# Fitting a helical minibinder to plastocyanin

A phenylalanine sits in a loop of plastocyanin from Pseudomonadota, offering an aromatic ring amid charged neighbours. The site around it also includes a second loop bearing lysine and arginine, and a helix rich in leucine and arginine.

Target sequence: MSTRGSNRRRLGALLFAAAAGLLLSPLRADAQAAEVRIQDYTFAPAEITVKAGTTVKWTNAEKRASHSILFTGVGGFESDRFFPDESWERRFDKPGRYPYTCGPHPEMKGLVVVTP

Starting binder, 94 residues: DPEAIRRRLQRAAAHFQKVFQRELGELLAENPEDPSEEEIIMAVFERMEDYFDDDTVDLLVEFVNSPDFDPSSEMGKILAMFVRHMLRLRAARQ

Computed backbone of the complex, before any changes:
Amino acid sequence: MSTRGSNRRRLGALLFAAAAGLLLSPLRADAQAAEVRIQDYTFAPAEITVKAGTTVKWTNAEKRASHSILFTGVGGFESDRFFPDESWERRFDKPGRYPYTCGPHPEMKGLVVVTP
Amino acid sequence: DPEAIRRRLQRAAAHFQKVFQRELGELLAENPEDPSEEEIIMAVFERMEDYFDDDTVDLLVEFVNSPDFDPSSEMGKILAMFVRHMLRLRAARQ
């Protein structure tokens, strides 16, 4: 009897930590950011064209796999790993072609084309 | 890069915590009775099995062997239990 009451309080304490997760949700004014969805080890769309100054958002729609965005051109870099239901964003200020892969899955290929 | 590796492991652990807390909350809402803690935790792990591939489990294994892991915390104990659970399932597939 007492162990069941104690279990509910301990389990409740674990749920209390979840309130901090709500503070991590960003406030957004821009619902029109250009988007790439990642599912089935595929970037959709594989090629996206945007104007300079546009923020591109990658959303991980996988059930299980994590991904990153690895830009393979000169001066390229790799994003942090993002897990299912997470996203990563990058603003593109300079016109050009930005080829990329997923770091752990180099067969996954994508391209951002940035116009003036 | 050691800092990038550390961040990757910490983010894997944060992802585990997020999924665990979500599934625990759903399961407690479904079960108004007060079942034993062991029964609840194992039921949550079973719900989580399809959300963690072998690559992610390997990141969690690396995290629990890292200096950032706190084995005395409640979430740390639960994570260590989950890692053992998933490794047993992997061994059974082999």

In the starting model, binder helices 1 and 3 met that phenylalanine, target F83. Helices 1, 2 and 4 touched the target helix around L11 and L14, and a binder loop lay against target K63 and R64. All structures and changes in binding were computed, and none was measured in a laboratory.

## The target helix and basic loop

Trial 1 combined L24N, D34E and D53R, and predicted binding was greatly reduced. Binder L24, in helix 1, had rested against target L11, L14 and L15. In the binder's loops, D34 had grazed the start of the target helix and D53 had touched target R64. The variant could not be placed reliably. A polar amide among leucines and a positive charge beside arginine were both plausible causes.

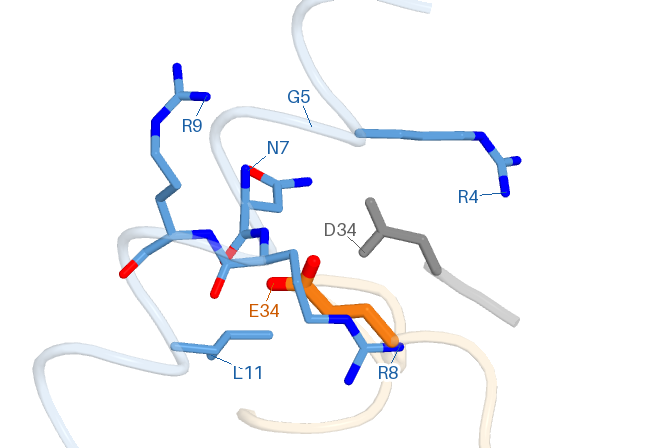
D34E overlaid on the earlier pose, with the old side chain gray, the new one orange and target residues, including G5, N7 and R8, blue. Throughout, dashed lines are the polar contacts of just the one model drawn; the description keeps to bonds found in a majority of the models.

Trial 2 paired D53A with L59M and improved predicted binding. Binder A53 still touched target R64, and M59, in helix 3, took over the leucine's contact with target F83. Flexible methionine may have fitted the ring better, although the contacts did not show which edit helped. Both were carried forward in the current lead.

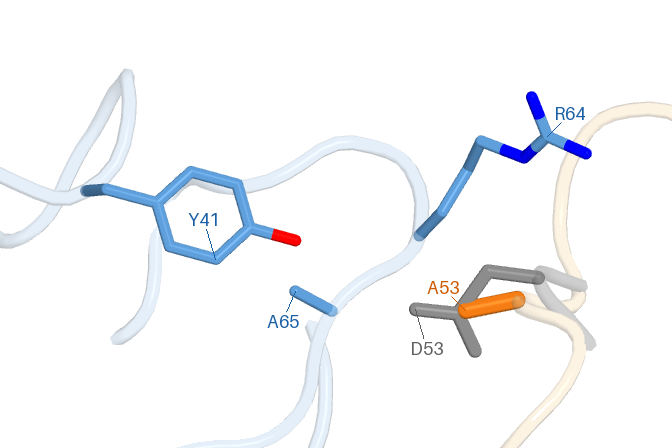
D53A beside target Y41, R64 and A65.

With R8H and L28Y, both in helix 1, trial 3 sharply reduced predicted binding. Binder R8 had lain against the like-charged target R81, whereas histidine touched target D80. Binder L28 had contacted target L11 and made a backbone hydrogen bond to target R8; tyrosine simply leaned on that arginine. Those losses may have outweighed any relief of charge repulsion.

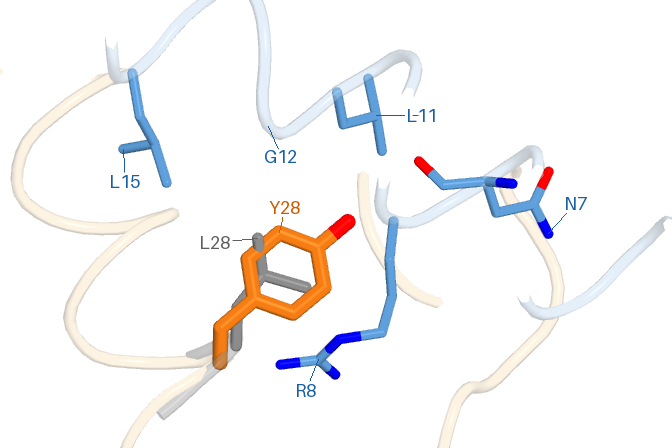
L28Y near target R8, L11 and L15.

## Around the aromatic loop

In trial 4, D55E left predicted binding essentially unchanged. The aspartate in binder helix 3 had scarcely reached target R81, and the longer glutamate formed a salt bridge with it. Contacts were also gained along the target helix, while binder R7 stopped resting against target D80. Exposed salt bridges often add little because water competes for the charges, which may have applied here. The edit was not kept.

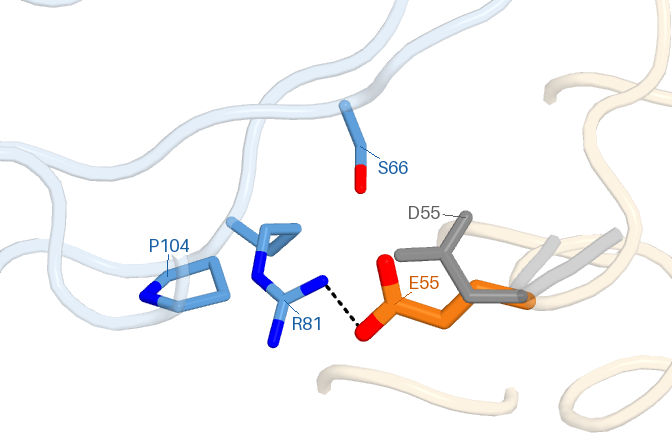
D55E with target S66, R81 and P104.

Trial 5 introduced H15K, P32Q and M75W, and predicted binding was greatly reduced. Binder H15, in helix 1, had covered target F83 and P84. The binder's loop residue P32 and helix 4 residue M75 had only brushed target R8 and L14, respectively. No dependable complex emerged. Losing the histidine ring was a reasonable suspect, but removing a proline or adding a bulky tryptophan could also have disturbed the binder.

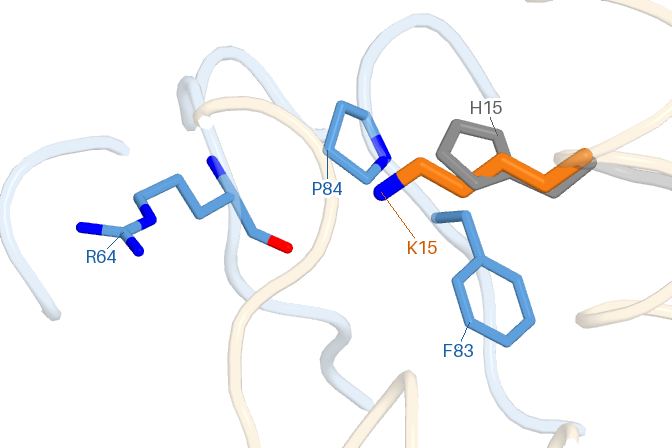
H15K superimposed on the earlier pose near target R64, F83 and P84.

## The leucine patch and the loops beyond

Trial 6 made the single helix 1 edit F20I, which reduced predicted binding. Binder F20 had lightly touched target L14, and isoleucine made no consistent target contact. Binder R7 also lost its packing against target D80. So small a direct contact suggested that the ring might instead support the binder's own helix packing.

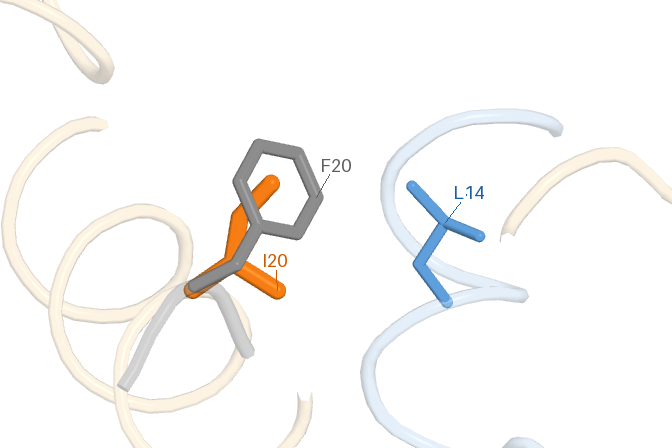
F20I beside target L14.

L28F and M59L followed in trial 7, where predicted binding was strongly reduced. Binder F28 touched target R8, L11 and L15 but lacked the leucine's backbone hydrogen bond, while binder L59 still met target F83. Other contacts formed along the target helix, and the salt bridge from binder R22 to target D85 disappeared. Both aromatic replacements at position 28 had now lost the same hydrogen bond, although giving up M59 may also have mattered.

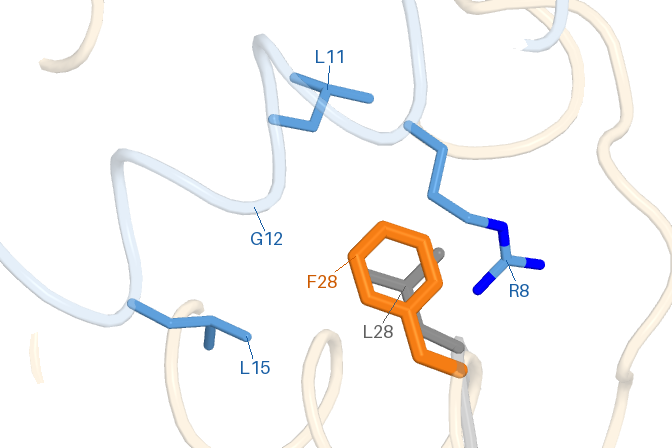
L28F among target R8, L11, G12 and L15.

Trial 8 brought together A12L, D34G and A53E, and greatly reduced predicted binding. Binder A12, in helix 1, had sat against target F83, while D34 and A53 had touched target R4 and R64, respectively. The variant's placement was too uncertain to reveal new contacts. Leucine may have crowded the aromatic ring, and glycine may have loosened its loop.

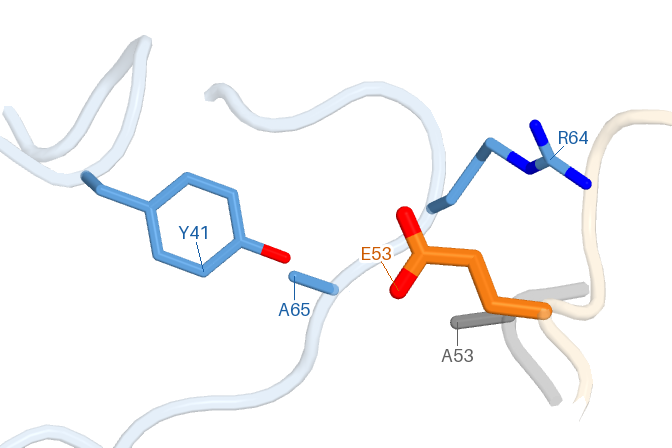
A53E overlaid on the earlier pose beside target Y41, R64 and A65.

After Q21I, I40L and E49W in trial 9, predicted binding was reduced. Binder Q21, in helix 1, had hydrogen-bonded to the backbone of target L14, which an isoleucine side chain cannot do. In binder helix 2, I40 had touched target L11, but leucine did not hold that contact, and position 49 had no stable target partner before or after. Either lost interaction could have contributed.

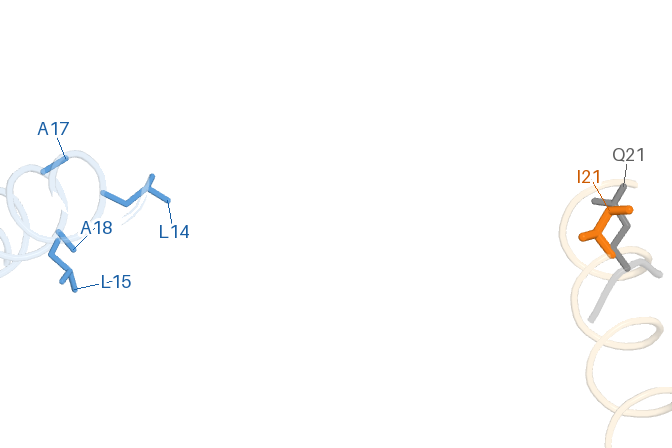
Q21I near target L14, L15, A17 and A18.

## The charged rim and the aromatic contact

Trial 10 tested Y51L alone, and predicted binding improved. In the binder loop, leucine lay against target K63 as tyrosine had, and neighbouring binder D50 gained a salt bridge to target R64. Lysine's hydrocarbon stem can suit a nonpolar partner, and the smaller side chain may have let the loop settle more favourably. Y51L joined D53A and L59M in the current lead.

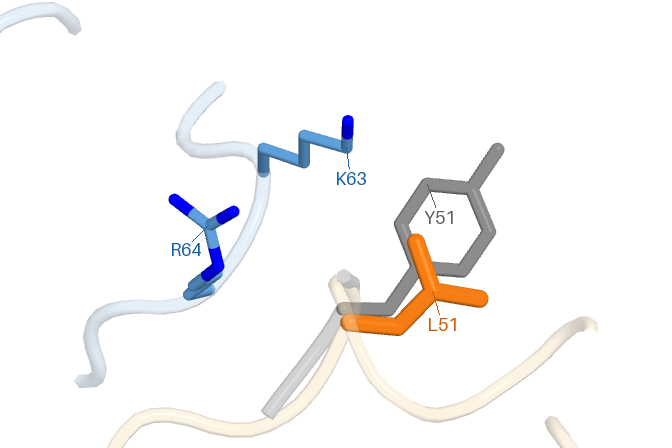
Y51L beside target K63 and R64.

Trial 11, comprising R11V and A53Y, sharply reduced predicted binding. Binder R11, in helix 1, had touched target D80, hydrogen-bonded to the backbone of target R81 and formed a salt bridge with target E86. The variant had no reliable docking arrangement. Valine lacks the reach and charge for those polar interactions, though a bulky tyrosine beside target R64 might have shared the blame.

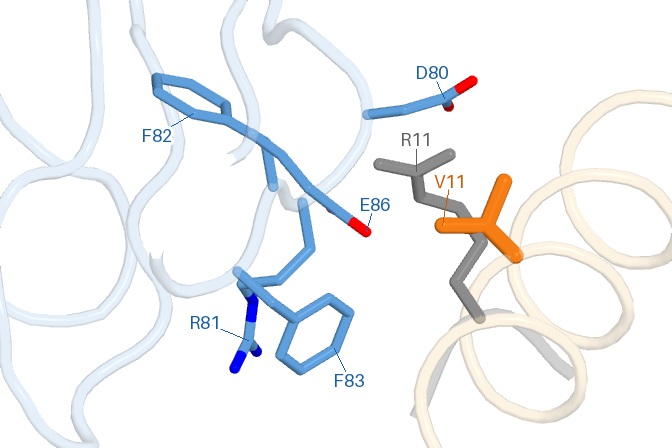
R11V with target D80, R81, F83 and E86.

Under R8W, H15I and E37W in trial 12, predicted binding was greatly reduced. Binder R8 had met target R81, H15 had covered target F83 and P84, and E37, in helix 2, had formed a salt bridge with target R10. The new complex was too uncertain to interpret. Hydrophobic replacements probably sacrificed both charge pairing and fit, but their effects could not be separated.

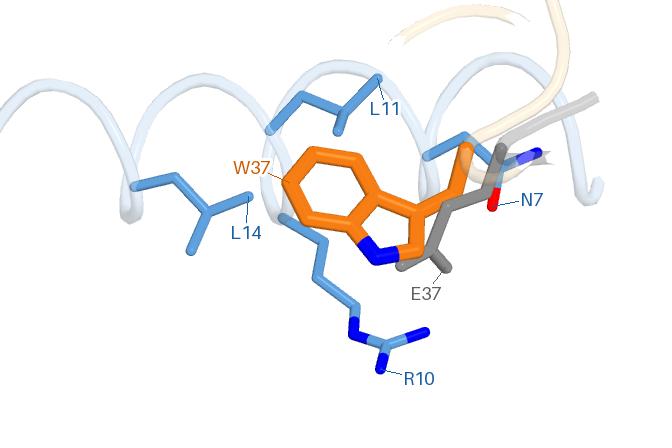
E37W superimposed on the earlier pose near target N7, R10, L11 and L14.

Trial 13 combined A12L with the reversal L51Y, and predicted binding was strongly reduced. Binder A12 and L51 had touched target F83 and K63, respectively, and the variant could not be positioned with confidence. It differed only by A12L from the trial 2 design, which had docked with tyrosine at position 51. That comparison implicated L12, probably because there was little room beside the target's ring.

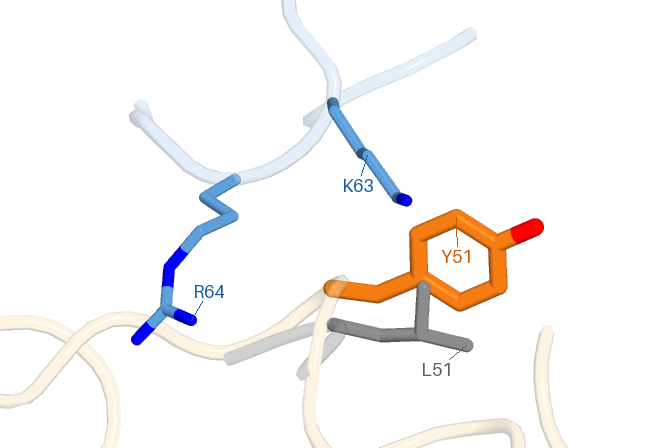
L51Y next to target K63 and R64.

## Where the two target loops meet

Trial 14 made L9N, A53D and T56I, and predicted binding improved. Binder position 9, in helix 1, had no lasting target contact in either form. In helix 3, I56 kept threonine's contact with target F83 and also reached target A65. The restored binder D53 touched target R64 and A65 and formed a hydrogen bond between its backbone and that of R64. Binder F52 gained a backbone hydrogen bond to the same arginine, and binder Q21 reached target A18.

The larger, nonpolar isoleucine may have helped seat the binder across both target loops, but no edit was tested alone. All three entered the current lead.

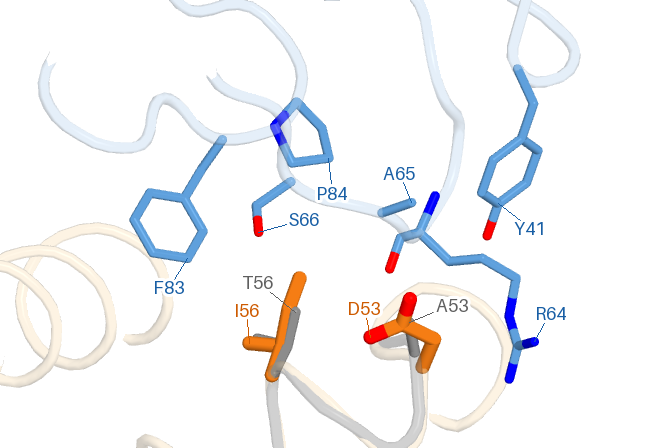
T56I and A53D with target R64, A65, F83 and their neighbours.

P35A, E37R and F52D made up trial 15, which greatly reduced predicted binding. Binder P35, in a loop, had only grazed target N7, whereas E37 had paired with target R10 and F52 had made a backbone hydrogen bond to target R64. No trustworthy pose was obtained. Arginine at position 37 would be expected to repel its former partner, and the other edits may have reshaped their loops.

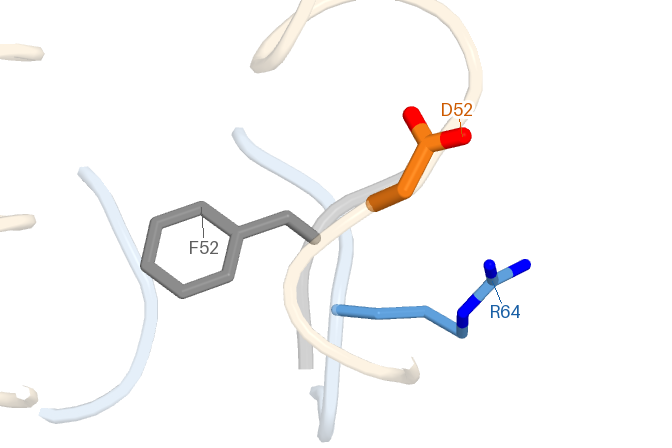
F52D overlaid on the earlier pose beside target R64.

In trial 16, the reversals I56T and M59L reduced predicted binding. Both binder residues still touched target F83, but position 56 no longer reached target A65. Backbone hydrogen bonds from binder D50 and D53 to target R64 were lost, as was the contact of binder Q21 with target A18. This suggested that I56, M59 or both helped hold the adjacent binder loop in place.

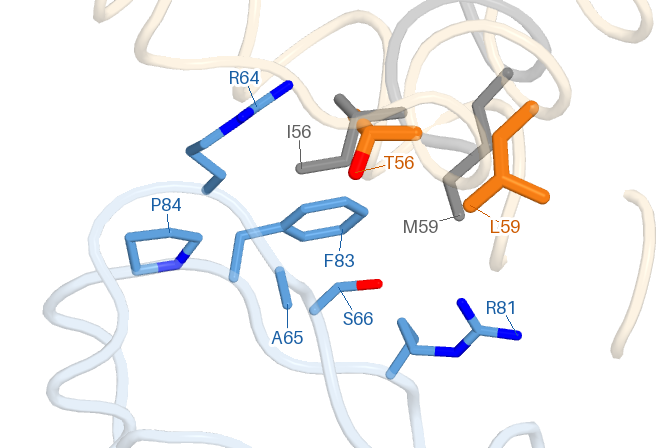
I56T and M59L near target R64, A65, R81 and F83.

## The whole interface

The best design came from trial 14 and carried L9N, Y51L, T56I and L59M, with position 53 back at its original aspartate. Its predicted binding was greatly improved over the start, and its interface was modelled with confidence.

Final binder: DPEAIRRRNQRAAAHFQKVFQRELGELLAENPEDPSEEEIIMAVFERMEDLFDDDIVDMLVEFVNSPDFDPSSEMGKILAMFVRHMLRLRAARQ

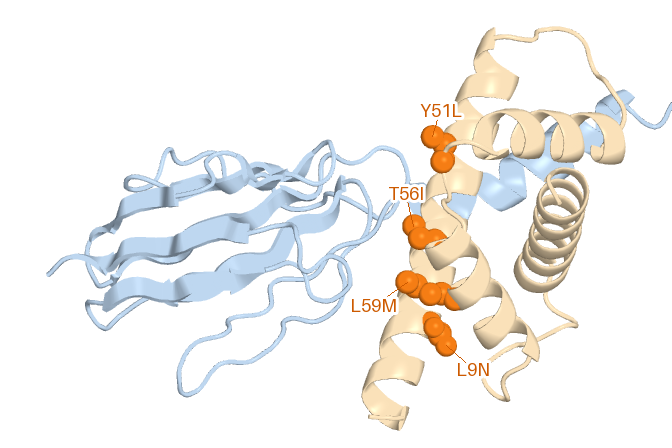
The final complex, with the target pale blue, the binder pale orange and side chains that differ from the start shown as orange spheres.

Around target F83, the predictions favoured a closely fitted set of binder side chains: small alanine at 12, a histidine ring at 15, and nonpolar isoleucine and methionine at 56 and 59. Against target K63 and R64, they favoured leucine over tyrosine at binder position 51, with acidic D50 and backbone hydrogen bonds alongside. Binder L24, L28, I40 and I78 covered the target's leucine patch, while Q21 supplied a hydrogen bond. At the rim, binder R11 paired with target E86, and binder E37 with target R10.

The clearest changes to avoid in the binder were leucine at 12 and isoleucine in place of F20. With less certainty, because the edits came in groups, the predictions also disfavoured aromatic residues at 28, a polar residue at 24, replacement of H15, and loss of the complementary charges at 11 and 37.